# Side-chain replacements in a minibinder for ribonuclease P protein component 2

The target is ribonuclease P protein component 2 from a Candidatus Woesearchaeota archaeon.

Target sequence: MKPILPSLREKNRYIVYALKSDKKLKFDDIKMAIEKAHLDFLGELGSASSGIRVMDHFSQNKGIVKVNSKFLDKSRVALMMMDKVKGSKVEVKNVGVSGTLKKAKAKFFNNGGGV

Starting binder sequence: DDDEETVKSLVKQMKQFMKRQKAKNKDETKEEIKKKFKKYIKKISKVFPPEVKKKLEKIIEEIIE

In silico complex, binder last:
Amino acid sequence: MKPILPSLREKNRYIVYALKSDKKLKFDDIKMAIEKAHLDFLGELGSASSGIRVMDHFSQNKGIVKVNSKFLDKSRVALMMMDKVKGSKVEVKNVGVSGTLKKAKAKFFNNGGGV
Amino acid sequence: DDDEETVKSLVKQMKQFMKRQKAKNKDETKEEIKKKFKKYIKKISKVFPPEVKKKLEKIIEEIIE
């Protein structure tokens, strides 16, 4: 029982973000910018504690960030404060939050409005 | 619910961040720092309740003083 209770071991949230930019941006540059934004806002210890992971699922200027649920609001703020990716201006929006990666992908990537 | 504790934790984190930003860029004028932090608050206010904006504006005044 103890090792299988996800809410007791780790509870994660998946933030779907969207970028507005006049330029085409590379995912690797976006990932680095997101990681830097978390380091800047949370500090090294806070960022490590957040369990932040920039997920590889990226399409049409939308992506997913995984964080510890206790850091959800702080991670949303870090993302909202990010205004540049590799020198190019961006605006980051939080499109939505879900409790699983599957829901994040289904809801926000493949024209969730159709389903 | 835990909305008050969540807001309190977020406000504390933002205060720490603003202090680090001020210390990091000690050549910035009070006006430049205030403008930068107000921009952050404006973005955050789109996502969080109005109470968060109010608390964060108060913190700017405390840090800039």

Every structure here, like every gain, loss or tie, is estimated by computation rather than measured.

## Design 1: L10F

Problem: What happens when L10, in the binder's first helix, becomes an aromatic residue?

Solution: L10F is predicted to impair binding. The leucine lies against target F41, K74 and V77, whereas phenylalanine keeps F41 and V77 but loses K74. A flat, rigid ring may fit this space less well than a branched side chain. The starting binder remains the baseline.

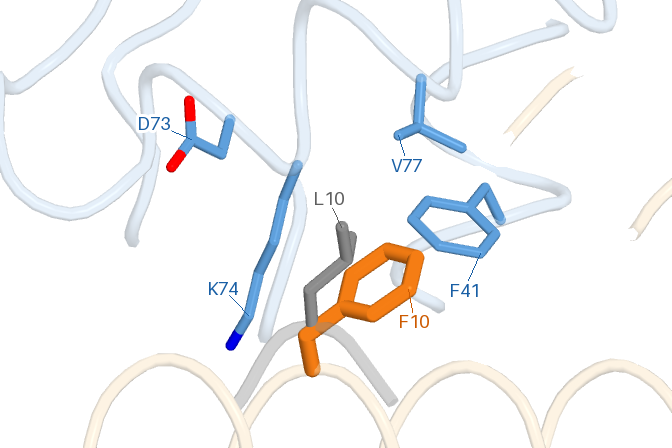
L10F is shown with the old side chain in gray, the new one in orange, and target F41, D73, K74 and V77 in blue. Throughout, dashed lines are the polar contacts of just the one model drawn; a bond that most other predictions lack is treated as absent in the text.

## Design 2: D2P/K43R

Problem: How does the binder fare with proline near its N-terminus and arginine in its second helix?

Solution: D2P/K43R is superior by the score and becomes the baseline. Binder D2 has no lasting target contact, and P2 just grazes target D73. K43 only brushes target M80, M81, M82 and D83, but R43 forms a hydrogen bond to the M80 backbone and a salt bridge with D83. Arginine's broad, charged tip suits such paired interactions, although neither replacement is tested alone.

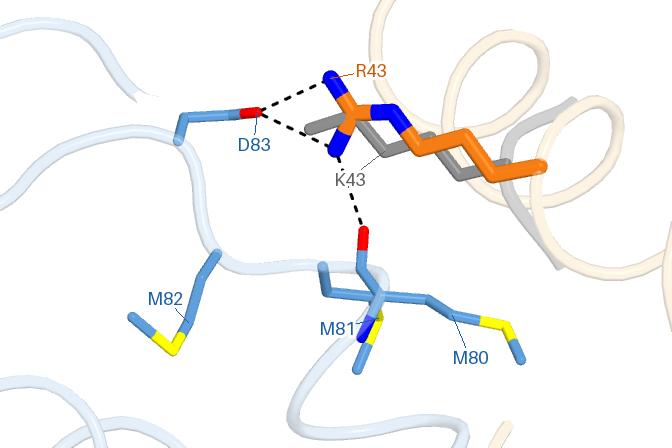
K43R is shown beside target M80, M81, M82 and D83.

## Design 3: T6S

Problem: Does removing a methyl group from position 6, early in the binder's first helix, matter?

Solution: T6S is about level with the baseline by the score. Threonine rests against target D73, while serine makes a hydrogen bond to it. Both are small and carry a hydroxyl, so the exchange of packing for a polar contact may be roughly even. T6 stays.

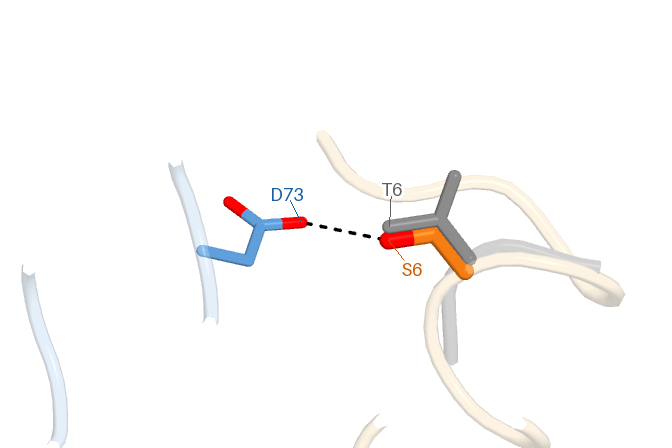
T6S is shown next to target D73.

## Design 4: F17L/R43I

Problem: What follows from placing a branched hydrophobic residue in each binder helix?

Solution: F17L/R43I is predicted to destabilize the complex severely and is dropped. In the baseline, F17 covers target D40, F41 and M81, and R43 bonds to M80 and D83. The variant cannot be placed reliably on the target. Isoleucine cannot supply arginine's polar bonds, but the smaller residue at 17 may also contribute.

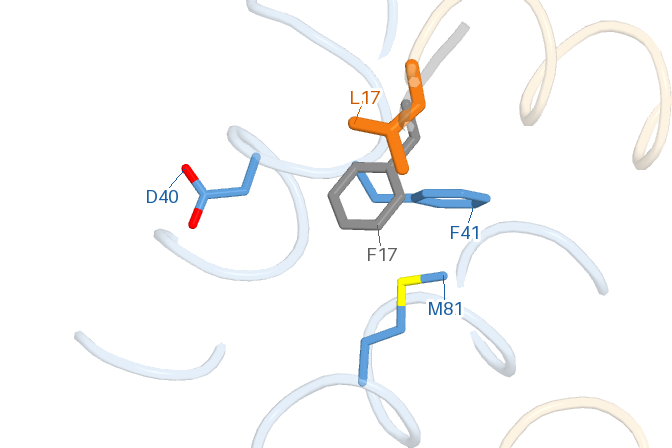
F17L is shown with target D40, F41 and M81.

## Design 5: F17W

Problem: What does a larger ring do at position 17 of the binder's first helix?

Solution: F17W is predicted to leave binding essentially unchanged, so the baseline stands. Tryptophan keeps target F41 and M81 but loses D40. Elsewhere, binder R43 gains packing on target M80, while binder M14 and F48 lose target M81 and R76, respectively. The extra bulk appears to rearrange contacts without a net benefit.

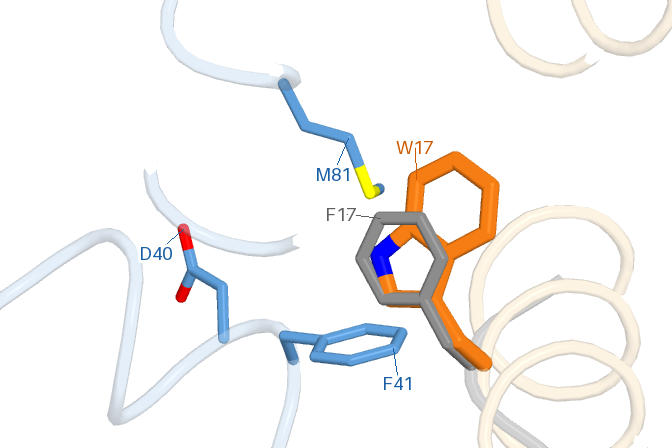
F17W is shown with target D40, F41 and M81.

## Design 6: Y40S

Problem: What is the effect of shrinking Y40, in the binder's second helix, to serine?

Solution: Y40S is inferior by the score and is not kept. Serine still touches target M81, as tyrosine does, and binder I44 now meets M81 too. However, binder R43 loses its salt bridge to target D83, and binder F48 leaves target R76. The large ring may help hold neighboring contacts in place.

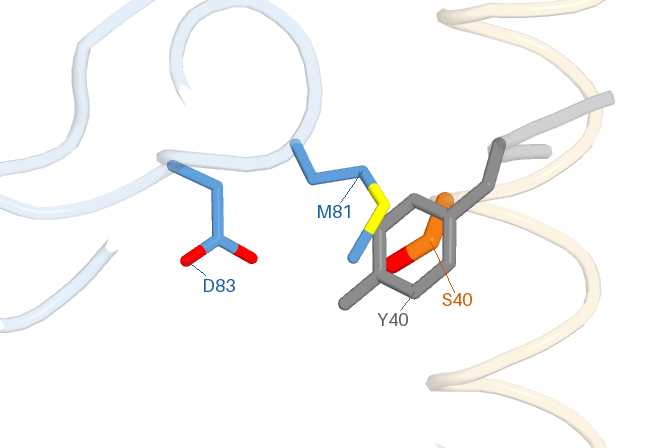
Y40S is shown near target M81 and D83.

## Design 7: L10Q/F48R

Problem: How do polar residues fare in the binder's first helix and in the loop after its second?

Solution: L10Q/F48R is predicted to impair binding greatly and is discarded. Baseline L10 contacts target F41, K74 and V77, and F48 contacts target D73, R76, V77 and M80. No dependable binding mode emerges for the variant. Both replacements remove hydrophobic cover from V77, and arginine could also repel R76, but their effects cannot be separated.

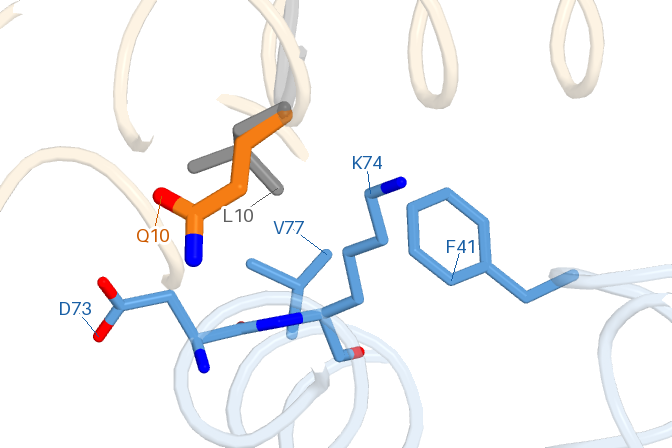
L10Q, with the variant overlaid on the baseline pose, is shown among target F41, D73, K74 and V77.

## Design 8: R43Y

Problem: What happens with tyrosine at position 43 of the binder's second helix?

Solution: R43Y is predicted to destabilize the complex. The ring lies against target M80 and M81, but arginine's backbone hydrogen bond to M80 and salt bridge to D83 disappear. Binder V47 also loses target M80, and binder F48 loses target R76. Added packing seems a poor substitute for the charged tip, and R43 stays.

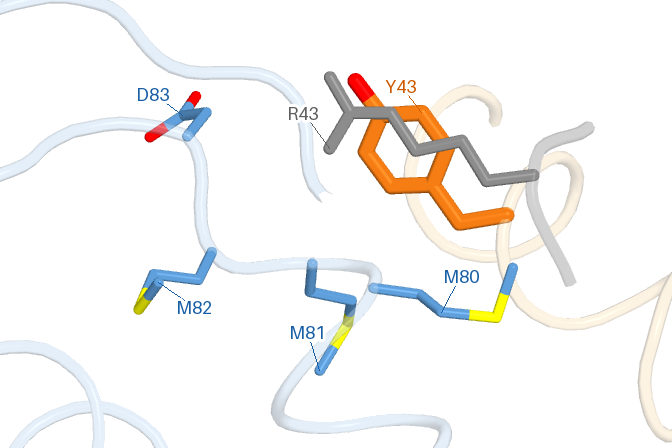
R43Y is shown beside target M80, M81, M82 and D83.

## Design 9: L10M

Problem: How does a flexible, unbranched side chain perform at binder position 10?

Solution: L10M is inferior to the baseline by the score. Methionine keeps leucine's contacts with target F41, K74 and V77 and also reaches D73. Meanwhile, binder F48 loses target R76 and V77, perhaps because the longer chain crowds it. Together with L10F, this suggests that shape matters here as well as hydrophobicity. L10 is retained.

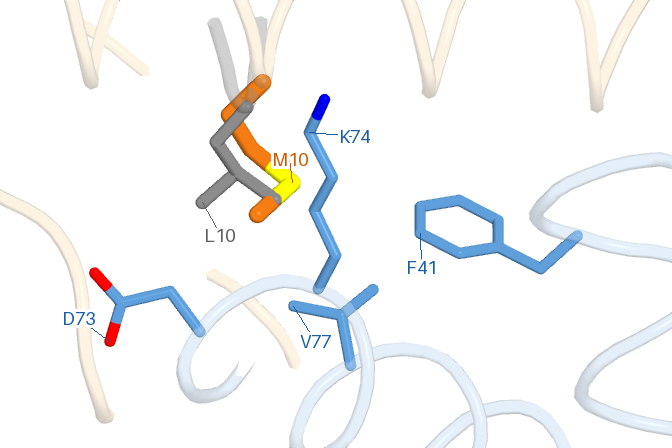
L10M is shown among target F41, D73, K74 and V77.

## Design 10: F17R

Problem: What does a positive charge do at position 17 of the binder's first helix?

Solution: F17R is predicted to improve binding and joins D2P/K43R in the baseline. Phenylalanine touches target D40, F41 and M81, whereas arginine touches only F41. The contacts do not explain the gain. Attraction to the nearby acidic D40 is conceivable, but no salt bridge appears.

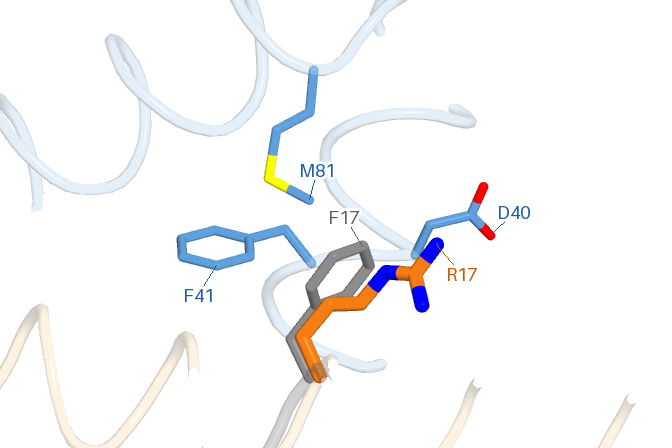
F17R is shown with target D40, F41 and M81.

## Design 11: Y40L

Problem: What results from exchanging the binder's Y40, in the second helix, for leucine?

Solution: Y40L is far inferior by the score and is set aside. In the current baseline, Y40 packs against target M81 and D83 and makes a hydrogen bond to D83. Leucine, which has no hydroxyl, meets target M80 instead, and the binder shifts.

Binder T6 moves from target D73 to K74, while binder S9 and L10 lose K74. Binder S9 and Q13 gain hydrogen bonds to the target backbone at F41 and D40, respectively. Tyrosine thus seems to help position the whole binder.

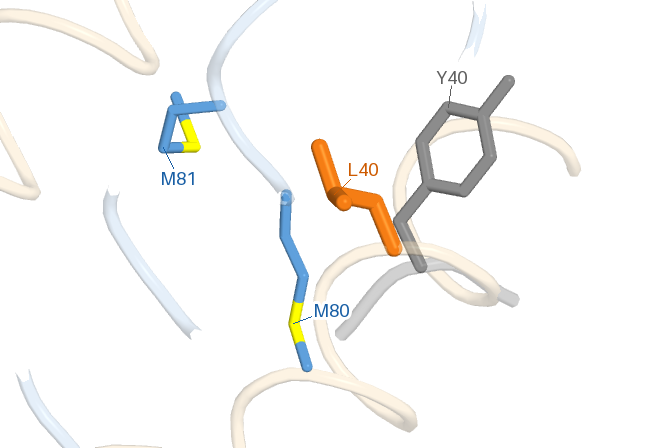
Y40L, with the old binder overlaid on the new pose, is shown near target M80 and M81.

## Design 12: Q13D/R43E

Problem: How does an acidic residue in each binder helix affect the complex?

Solution: Q13D/R43E is predicted to destabilize it strongly, and the baseline is kept. Binder D13 still touches target F41 and K74 and gains a salt bridge to K74, but loses glutamine's contact with L42 and hydrogen bond to the F41 backbone. Binder E43 gives up the bonds to target M80 and D83 and sits near the like-charged target E91. Binder F48 also loses target R76. Either replacement could be costly, and the new salt bridge does not offset the losses.

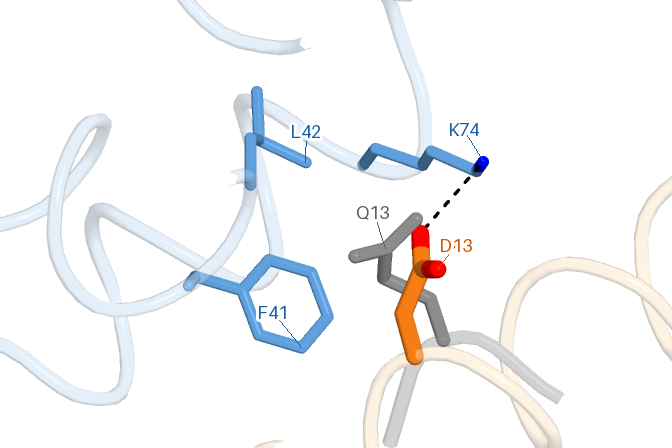
Q13D is shown with target F41, L42 and K74.

## Design 13: V47Q

Problem: What does glutamine do at position 47, at the end of the binder's second helix?

Solution: V47Q is predicted to impair binding severely. Valine rests on target M80, and with glutamine the model finds no reliable placement for the binder. A longer, polar side chain probably suits the nonpolar methionine poorly. V47 stays.

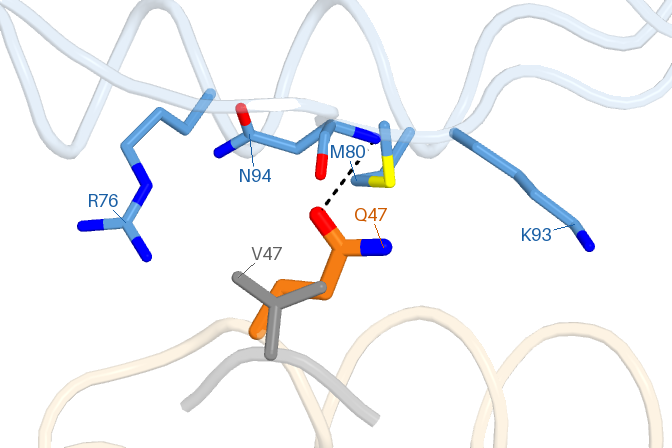
V47Q is shown near target R76, M80, K93 and N94.

## Design 14: R17H

Problem: How does histidine compare with arginine at binder position 17?

Solution: R17H roughly ties with the baseline by the score. Where arginine touches only target F41, histidine contacts D40, F41 and M81 and makes a hydrogen bond to the D40 backbone. Its polar ring can both pack and bond, yet the added contacts bring no clear advantage. R17 is retained.

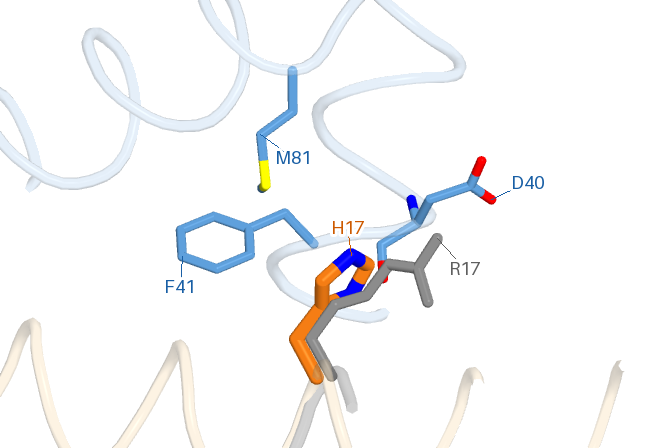
R17H is shown with target D40, F41 and M81.

## Design 15: T6D/K26S

Problem: What follows from aspartate in the binder's first helix and serine in the loop after it?

Solution: T6D/K26S is far inferior by the score and is not adopted. Baseline T6 lies against target D73, while K26 has no persistent target contact. The variant's placement is uncertain. Repulsion between binder D6 and target D73 is a plausible cause, though an effect of the loop replacement cannot be excluded.

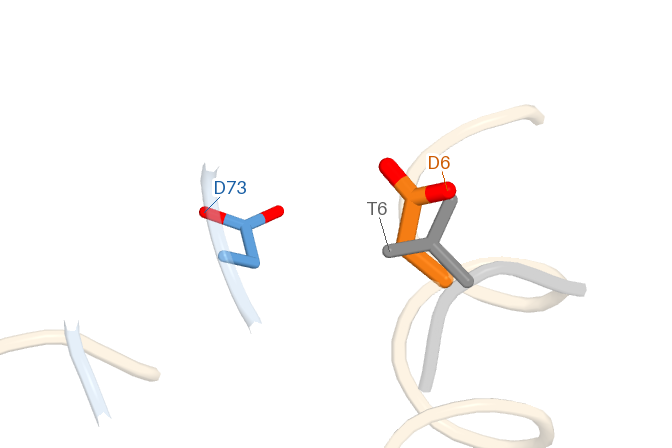
T6D, with the variant overlaid on the baseline pose, is shown next to target D73.

## Design 16: R17M

Problem: What happens when binder position 17 stays long and flexible but loses its charge?

Solution: R17M is predicted to destabilize the complex greatly, so R17 stays. Methionine keeps target F41 and adds M81. Elsewhere, binder Y40, I44 and F48 lose packing against target D83, M80 and R76, respectively. These distant losses may matter more than the local gain, though their cause is unclear.

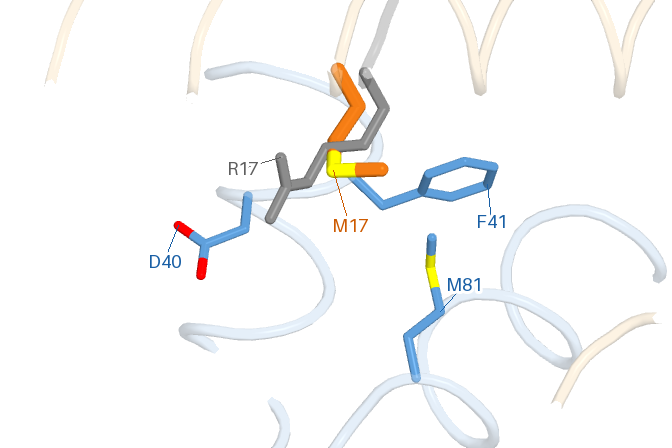
R17M is shown with target D40, F41 and M81.

## Design 17: S45A/V47Q

Problem: How does glutamine at 47 fare alongside alanine at 45 in the binder's second helix?

Solution: S45A/V47Q is predicted to impair binding greatly and is discarded. Baseline S45 has no steady partner on the target, while V47 meets target M80. Again, no trustworthy arrangement emerges. V47Q alone does the same, so it is likely sufficient, and the helix-favoring alanine offers no rescue.

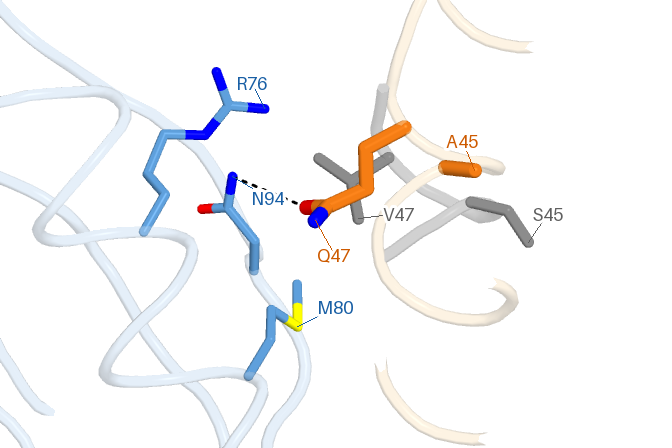
S45A/V47Q is shown near target R76, M80 and N94.

## Design 18: Y40K

Problem: What does lysine do in place of Y40 in the binder's second helix?

Solution: Y40K is far inferior by the score, and Y40 stays. Tyrosine packs against target M81 and bonds to D83, whereas the lysine variant has no well-defined position on the target. Lysine could in principle pair with D83, but like serine and leucine it lacks the rigid, hydroxyl-tipped ring that this site seems to favor.

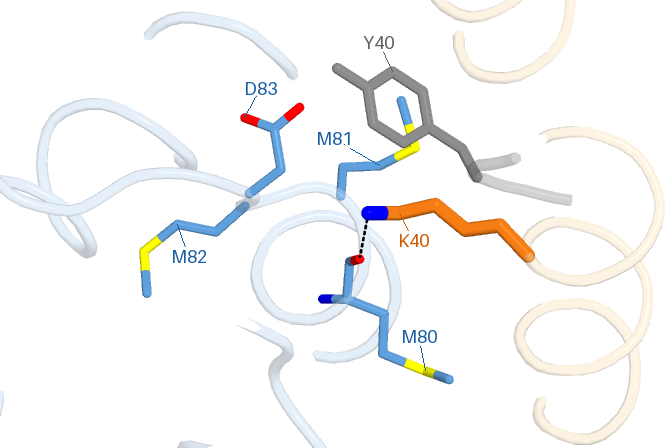
Y40K is shown beside target M80, M81, M82 and D83.

## The final design

The best design carries D2P/F17R/K43R. It is far superior to the starting binder by the score, and its interface is predicted with confidence.

Final binder sequence: DPDEETVKSLVKQMKQRMKRQKAKNKDETKEEIKKKFKKYIKRISKVFPPEVKKKLEKIIEEIIE

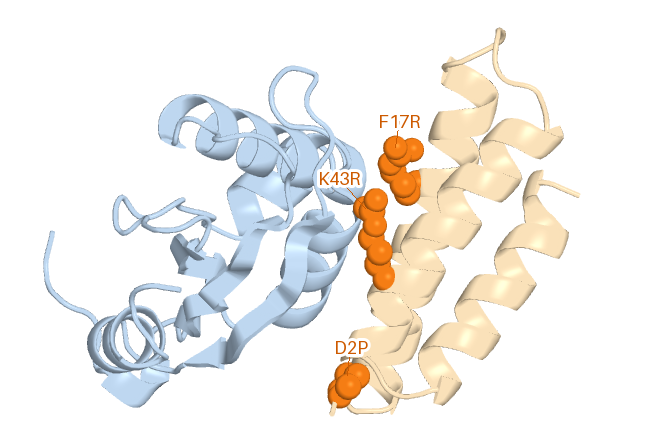
The final complex is shown with the target in pale blue, the binder in pale orange and the side chains of D2P/F17R/K43R as orange spheres.

## What this target wants from a binder

The predictions favor hydrophobic cover over target F41, V77, M80 and M81, supplied by binder L10, M14, F37, I44, V47 and F48. Leucine is preferred to phenylalanine or methionine at 10, and valine to glutamine at 47. F48 is replaced only alongside L10, and M14, F37 and I44 are untested.

Around target D83, the predictions favor tyrosine at binder position 40 and arginine at 43, with binder K39 adding a salt bridge. On the first helix, binder S9 bonds to target K74, Q13 to the F41 backbone, and R20 to the D40 and F41 backbone. Position 6 accepts threonine or serine, and position 17 does best with arginine or histidine.

The predictions argue against serine, leucine or lysine at 40, tyrosine at 43, methionine at 17 and glutamine at 47. Acidic residues at 6, 13 and 43 are also suspect, though each appears only in a paired replacement. Extra contacts at a single position are no guarantee of better predicted binding, so each replacement is best judged across the whole interface.